User: The target is a barrier-to-autointegration factor-like protein from Mercenaria mercenaria: MPSKKVKKFASEPVGNKHVSEVGGIGEKFGKQLEEEDYEYAKDLLIEFMRLGETERRFKRFLGKLLPRANTKHIQDCYESVAGWCDNYPKEKYLLLYPKHESEE

The starting binder is an antibody Fv: VH: EVQLLESGGGVVQPGGSLRLSCAASGFDFSKYTLNWVRQAPGRGLEWVSAIFGKSSLTYYADSVKGRFTISRDNSKNTLYLQMNSLRAEDTAVYYCAKNMRTSGKLASPYTMDYWGQGTLVTVSS VL: DIVMTQSPLSLPVTPGEPASISCRSSQSDDNSKILLFLDWYLQKPGQSPQLLIYLTKRRYSGVPDRFSGSGSGTDFTLKISRVEAEDVGVYYCMQFFDDQYTFGQGTRLEIK

Computed backbone of the complex, before any changes:
């Protein structure tokens, strides 16, 4: 059963949400991620896309980055980013290629 | 202005050891993944190793695992490569490279946007 | 592990003419969607590599607009619309995948 935090994250635009708003990522893990320059939830979404939106690859990436995270933390984070990508296909590509109305 | 300056290259016998350094300036060093990339004479680029910012998380090419150790000292803005059990095929120019990672702004955190000038390592019997 | 295969390996070009360099990733695309994360680097004679293109088609700051990148599936292309003498060097494609950076073998562009 996905947590409320996972469902909330996957059902809302990501905007400039802090990485700790991702399911499975609390204050402690959020701080660890910030130290590696993953301050925003969008930073994890980009990593997920880079890894081909692949559960196994993303979970391996998370496990290396957050060695003290348990399987529930890792699963919730995966479900958050995968669910968001399923719900926001247009916004997904705008993270990689933002519109350039003015480049000044 | 971003600057990366490698040092510590030289001539060493097979089985020997050498430690490379990369002095960095012009950016918040602790925030960025750093790489070693090498190029044997007349050959192409080969990635060697990477290390994440403040964590000890490290990655190695299969060709150097168990022999090379990447490390960093964030208080000195310096990246290191300890090379042990050197072989003739390790002969190359070794480059230090910084990843283009800016949280919340850029989509390509593993792209290498600044490279040093390189330091030559020669392993010869 | 993936292999990045470049073609051609040697590319003599007349100044003012277009040039095209291909790069193919050996990765399986059965469960992968990473086809957009491809970089191009140039190493001019006697110099360190420099970034040209990232995310398949985004030009790095200061790179002239005669350089463009594209990709479809596992096939990627770097194009130079009008080659200039300063474009001489070796061009490398690169992907980061499964904790490994992999460079293509390089394409040497030279003026004939």
């Amino acid at each position: 059963m996905p947590s409320k935090k996972v469902k909330k994250f996957a059902s809302e635009p990501v905007g400039n949400k802090h990485v700790s708003e991702v399911g499975g990522i609390g204050e402690k893990f959020g701080k660890q991620l910030e130290e590696e320059d993953y301050e925003y939830a969008k930073d994890l979404l980009i990593e997920f896309m880079r890894l081909g939106e692949t559960e196994r690859r993303f979970k391996r990436f998370l496990g290396k980055l957050l060695p003290r995270a348990n399987t529930k933390h890792i699963q919730d984070c995966y479900e958050s980013v995968a669910g968001w990508c399923d719900n926001y296909p247009k916004e997904k590509y705008l993270l990689l290629y933002p519109k350039h109305e003015s480049e000044e | 202005e971003v600057q990366l300056l490698e040092s510590g290259g030289g001539v060493v016998q097979p089985g020997g050891s050498l430690r490379l350094s990369c002095a960095a300036s012009g950016f918040d060093f602790s925030k960025y993944t750093l790489n070693w990339v090498r190029q044997a004479p007349g050959r192409g680029l080969e990635w060697v190793s990477a290390i994440f910012g403040k964590s000890s998380l490290t990655y190695y090419a299969d060709s150097v695992k168990g022999r090379f150790t990447i490390s960093r000292d964030n208080s000195k803005n310096t990246l290191y490569l300890q090379m042990n059990s050197l072989r003739a095929e390790d002969t190359a120019v070794y480059y230090c490279a910084k990843n283009m990672r800016t949280s919340g702004k850029l989509a390509s955190p593993y792209t290498m946007d600044y490279w040093g000038q390189g330091t030559l390592v020669t392993v010869s019997s | 592990d993936i292999v990045m295969t470049q073609s051609p390996l040697s590319l003599p070009v007349t100044p003012g003419e277009p040039a095209s360099i291909s790069c193919r990733s050996s990765q399986s695309d059965d469960n992968s969607k990473i086809l957009l994360f491809l970089d191009w680097y140039l190493q001019k004679p006697g110099q360190s590599p420099q970034l040209l293109i990232y995310l398949t088609k985004r030009r790095y700051s200061g790179v002239p607009d005669r350089f463009s990148g594209s990709g479809s599936g596992t096939d990627f292309t770097l194009k130079i619309s009008r080659v200039e003498a300063e474009d001489v060097g070796v061009y490398y494609c690169m992907q980061f995948f499964d904790d490994q950076y992999t460079f293509g073998q390089g394409t040497r562009l030279e003026i004939k």

Where does it sit?

Expert: Heavy CDR-H2 and CDR-H3 meet the target's acidic stretch from E35 to D43. The light chain lies against M49 and R50, the basic R57, R60 and K64, and L96 and Y97. Numbering is sequential along each chain; antibody residues are marked heavy or light, and all others are the target's. Every structure and binding verdict here is computed, not measured.

User: Heavy G53 in CDR-H2 only grazes E36. Does G53R show enhanced predicted affinity over the starting design?

Expert: Yes, enhanced. The arginine forms a salt bridge with D37 and hydrogen bonds with E35 and E36, and heavy R101 also pairs with D37. Positive charge probably suits this acidic patch. This mutant becomes the template, the best design so far, on which the next is built.

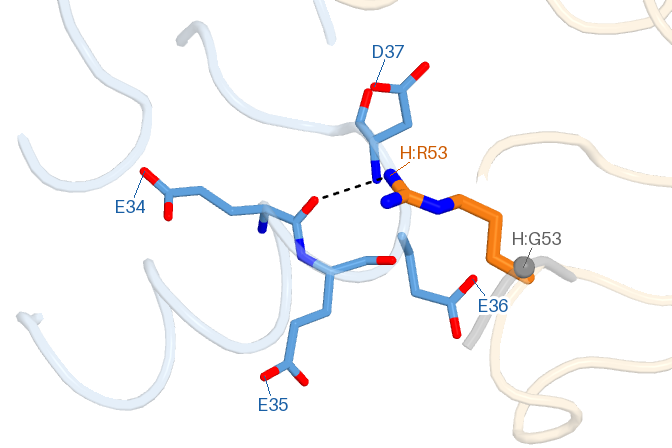
Heavy G53R beside E34 to D37, with the old side chain gray, the new one orange and target residues blue. These views use one predicted model apiece and draw its polar contacts as dashes; some don't hold up in repeat predictions, and the text doesn't count them.

User: Heavy L106 contacts P98, light I34 rests on M49, and light D99 pairs with R60 and K64. With heavy L106I and light I34A/D99E, is predicted binding tighter, looser or the same?

Expert: Tighter, so this is the new template. Light A34 makes a backbone hydrogen bond with M49 and sits against R50, light E99 keeps the salt bridges, and heavy I106 has no stable contact. The smaller alanine may let CDR-L1 settle closer, but no substitution is isolated.

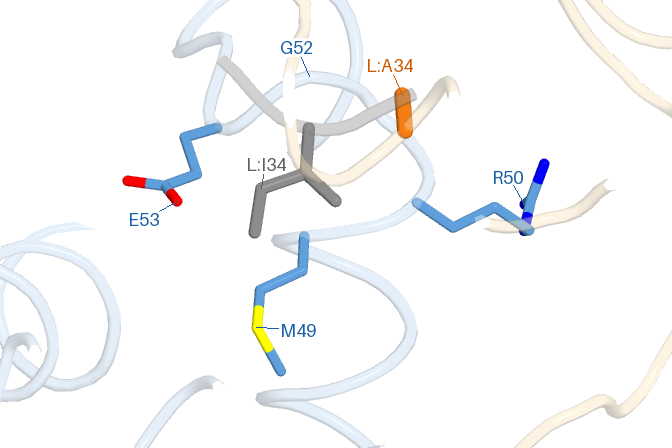
Light I34A with M49, R50, G52 and E53.

User: In CDR-H3, heavy T102 touches D37 and Y38, and heavy S103 hydrogen-bonds to D37 and D43. Light L36 brushes L96 and Y97. How does heavy T102H/S103R with light L36V look?

Expert: Poor; predicted binding deteriorates, and the template stays. Heavy H102 reaches D37 and D43, but heavy R103 and light V36 make no lasting contact. Losing the serine's bonds may be the cost, even with a positive replacement near acids.

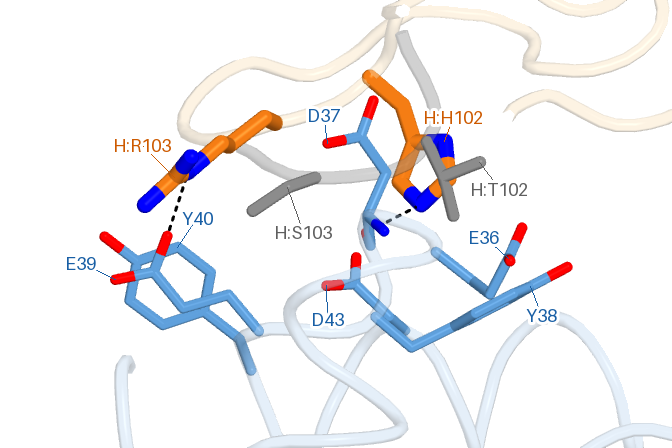
Heavy T102H/S103R with E36 to Y40 and D43.

User: Heavy R101 pairs with D37, heavy A107 touches L96, and light F37 lies against I46, R50 and L96. What's the verdict on heavy R101K/A107S with light F37Y?

Expert: Very unfavourable, with much weaker predicted binding. Heavy K101 loses the salt bridge, heavy S107 only skims I46 and L95, and light Y37 loses I46. Lysine's shorter reach and new hydroxyls on a hydrophobic patch could each contribute.

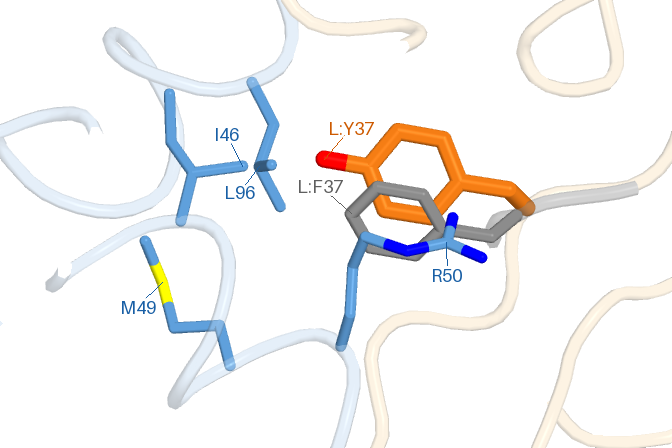
Light F37Y with I46, M49, R50 and L96.

User: Heavy K54 pairs with E35, heavy Y110 hydrogen-bonds to E47 and R50, and light F97 contacts R57. Does heavy K54T/Y110F with light F97Y enhance predicted affinity?

Expert: No, it is comparable, and the template stands. Heavy F110 keeps only its packing against R50. Heavy T54 trades the salt bridge for a hydrogen bond to E36, and light Y97 adds one to R57. Gains and losses may cancel.

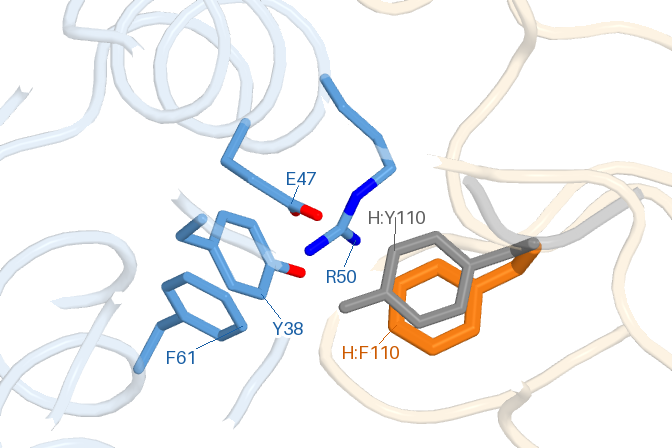
Heavy Y110F with Y38, E47, R50 and F61.

User: Heavy F52 grazes E36 and Y38, light F37 covers I46, R50 and L96, and light E99 pairs with R60 and K64. Give a verdict on heavy F52Y with light F37L/E99N.

Expert: Far looser in the prediction. Heavy Y52 leans on E36, light L37 loses I46, and neutral light N99 gives up its salt bridges. Lost charge pairing and thinner hydrophobic contact are both plausible causes.

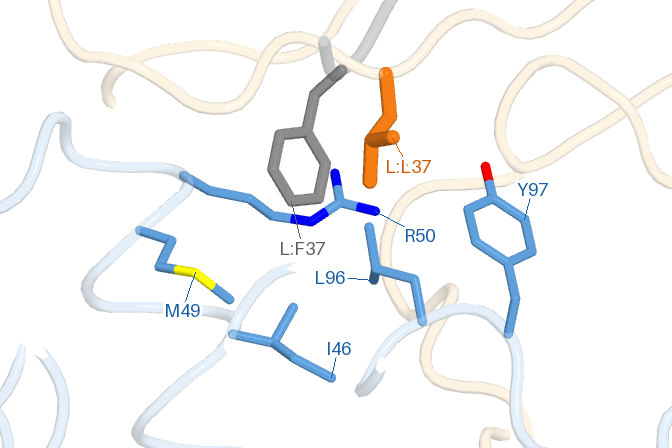
Light F37L with I46, M49, R50, L96 and Y97.

User: How does heavy R101Q/S103Y with light L36W look? The old heavy-chain residues hold D37, the serine also D43, while the leucine skims L96 and Y97.

Expert: Very poor; predicted binding falls sharply. Light W36 now rests against L96 and Y97, but heavy Q101 disengages and heavy Y103 only brushes D37 and E39. The added packing apparently cannot replace CDR-H3's polar grip.

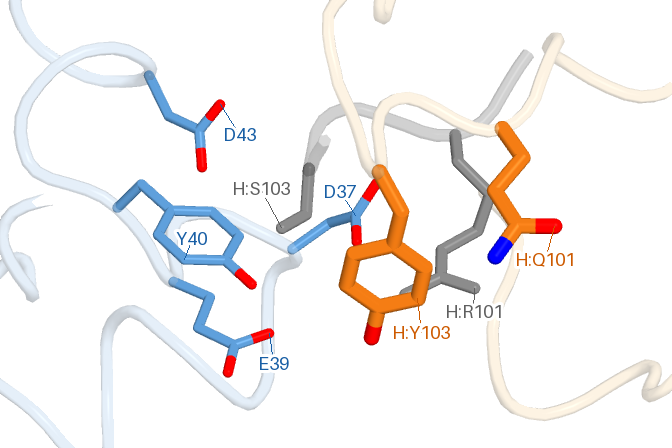
Heavy R101Q/S103Y with D37, E39, Y40 and D43.

User: Heavy S56 in CDR-H2 has no stable target contact. What's the verdict on S56G?

Expert: Neutral. Predicted binding is unchanged, so the template is kept. Glycine makes no contact either, suggesting this side chain contributes little in the current template.

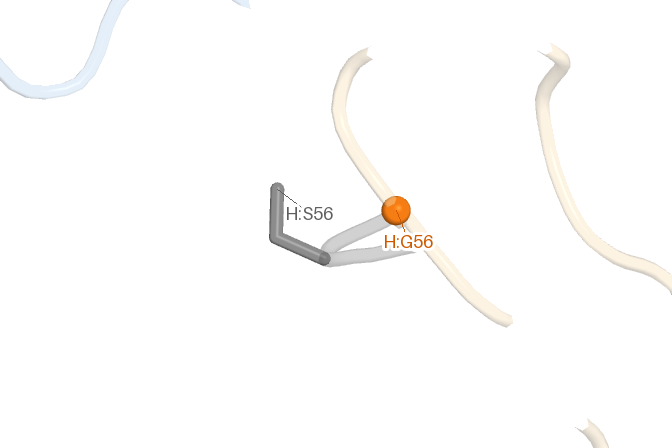
Heavy S56G, with no target residue near enough to draw.

User: Heavy G104 lightly touches Y40, K42 and D43. Does G104R enhance predicted affinity?

Expert: No, it is diminished. The arginine merely grazes the target's terminal E103 and E104, while heavy T102 and S103 lose some contact with D37. Glycine probably permits a loop shape that a large residue disturbs.

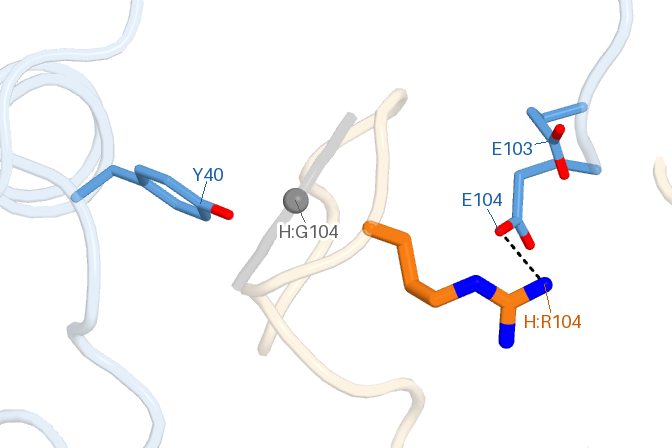
Heavy G104R with the target's Y40, E103 and E104.

User: Heavy S103 bonds to D37 and D43. With S103F alone, is binding tighter, looser or the same?

Expert: Looser, as modelled. Phenylalanine finds no steady partner. This isolates the position and, alongside the arginine and tyrosine mutants, suggests a need for a small hydrogen-bonding side chain.

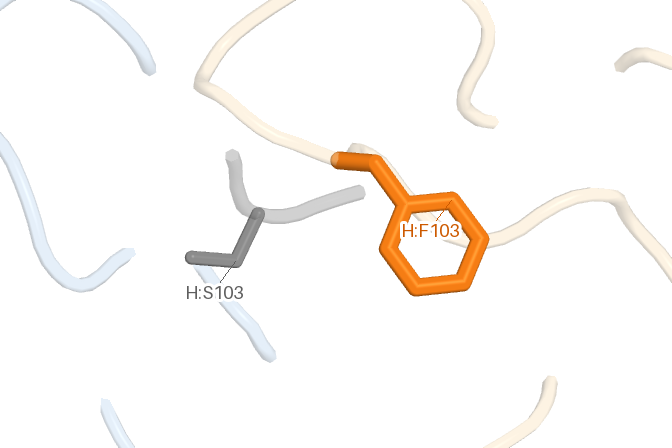
Heavy S103F, with the old binder laid onto the new pose and no target residue near enough to draw.

User: Heavy F52 skims E36 and Y38, light S32 has no stable contact, and light F96 rests on R50. How does heavy F52S with light S32K/F96V look?

Expert: Promising: predicted binding improves, making this the template. Heavy S52 hydrogen-bonds to E36, heavy S56 now engages E36 too, and heavy L57 reaches F61. Light K32 makes no steady contact and light V96 only brushes R50. Removing the heavy-chain ring may let CDR-H2 close in, though the credit cannot be divided.

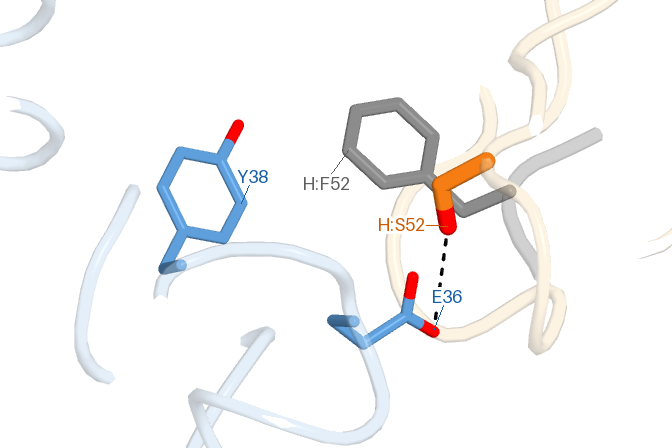
Heavy F52S with E36 and Y38.

User: Heavy S56 now hydrogen-bonds to E36 through backbone and side chain, and touches L65. What's the verdict on S56P?

Expert: Unfavourable, with weaker predicted binding. Proline only grazes E36, and heavy L57 loses F61. Lacking a hydroxyl and a backbone NH, proline cannot donate those bonds, and it may distort the loop. The neutral glycine result came before this position engaged the target.

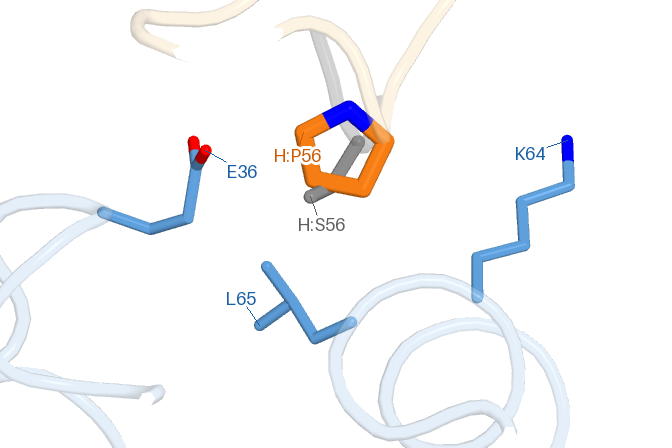
Heavy S56P with E36, K64 and L65.

User: Light T56 brushes Y97. Light R58 bonds to L96's backbone, contacts Y97 and pairs with E101. Light D98 pairs with R57 and R60. Does light T56L/R58K/D98Y enhance predicted affinity?

Expert: No, it is diminished. Light L56 still only brushes Y97. Light K58 keeps L96 and Y97 but loses E101, and light Y98 lies against L51 and R57 without salt bridges. Lost charge pairing on either side is the likely reason.

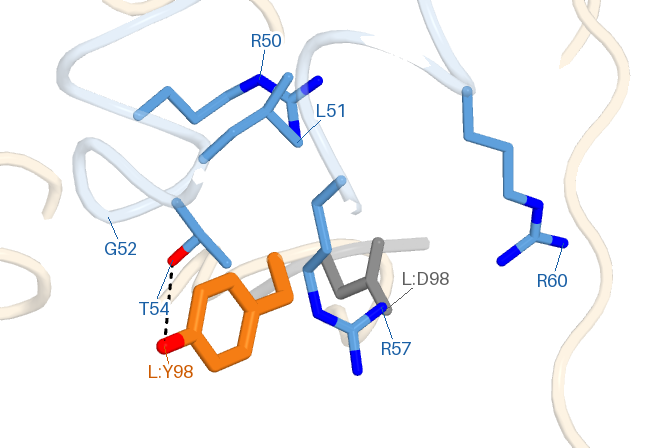
Light D98Y with R50, L51, G52, T54, R57 and R60.

User: Heavy L57 sits against F61, K64 and L65, heavy Y110 holds E47 and R50, and light R58 engages L96, Y97 and E101. Give a verdict on heavy L57E/Y110N with light R58W.

Expert: Predicted to be far looser, with a shifted pose. Heavy E57 gains a salt bridge to K64 but loses F61 and L65, heavy N110 loses E47, and light W58 touches only P98. The new charge pair seemingly cannot offset losses across both chains.

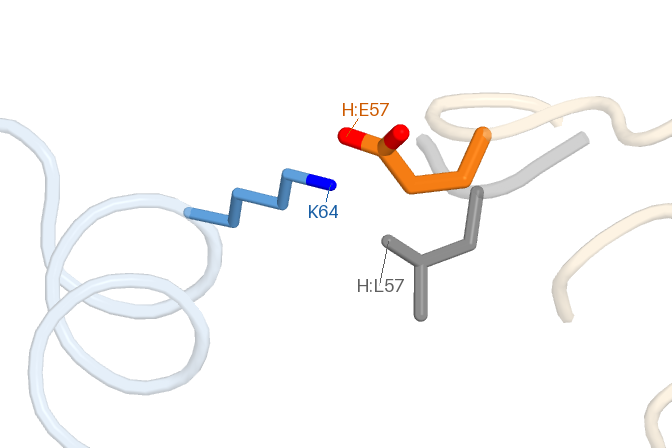
Heavy L57E beside K64, with the old binder laid onto the new pose.

User: Which design is best overall?

Expert: The template carrying heavy F52S/G53R/L106I and light S32K/I34A/F96V/D99E. Its modelled interface is confident, and it is predicted to bind far better than the start: VH: EVQLLESGGGVVQPGGSLRLSCAASGFDFSKYTLNWVRQAPGRGLEWVSAISRKSSLTYYADSVKGRFTISRDNSKNTLYLQMNSLRAEDTAVYYCAKNMRTSGKIASPYTMDYWGQGTLVTVSS VL: DIVMTQSPLSLPVTPGEPASISCRSSQSDDNKKALLFLDWYLQKPGQSPQLLIYLTKRRYSGVPDRFSGSGSGTDFTLKISRVEAEDVGVYYCMQVFDEQYTFGQGTRLEIK

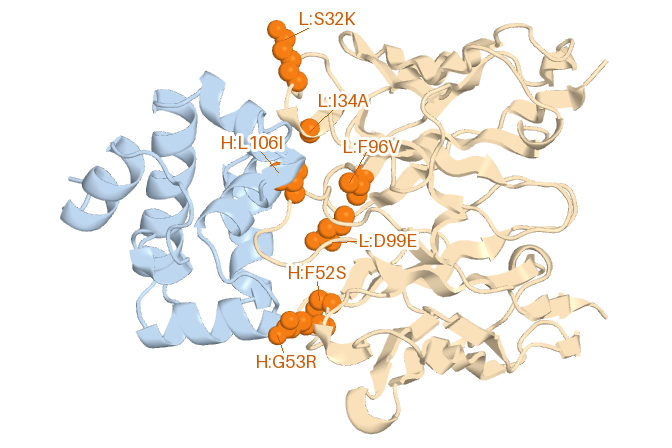
The final complex, with the target pale blue, the binder pale orange and side chains that differ from the start as orange spheres.

User: What does this target want from a binder?

Expert: At the acidic patch, the predictions favour arginine at heavy 53 to pair with D37, serine at heavy 103 to bond with D37 and D43, and glycine at heavy 104. They disfavour bulky residues at those last two positions and proline at heavy 56, where serine holds E36.

The remaining preferences are less certain because they come from combined substitutions. They point to serine at heavy 52 for E36, arginine at heavy 101 for D37, and a small residue at light 34 beside M49 and R50. Acids at light 98 and 99 complement R57, R60 and K64, and arginine at light 58 reaches L96 and E101. Phenylalanine at light 37 covers I46 and L96, while leucine at heavy 57 covers F61 and L65. Overall, the predictions favour keeping these charge pairs and avoiding polar replacements on the hydrophobic patches.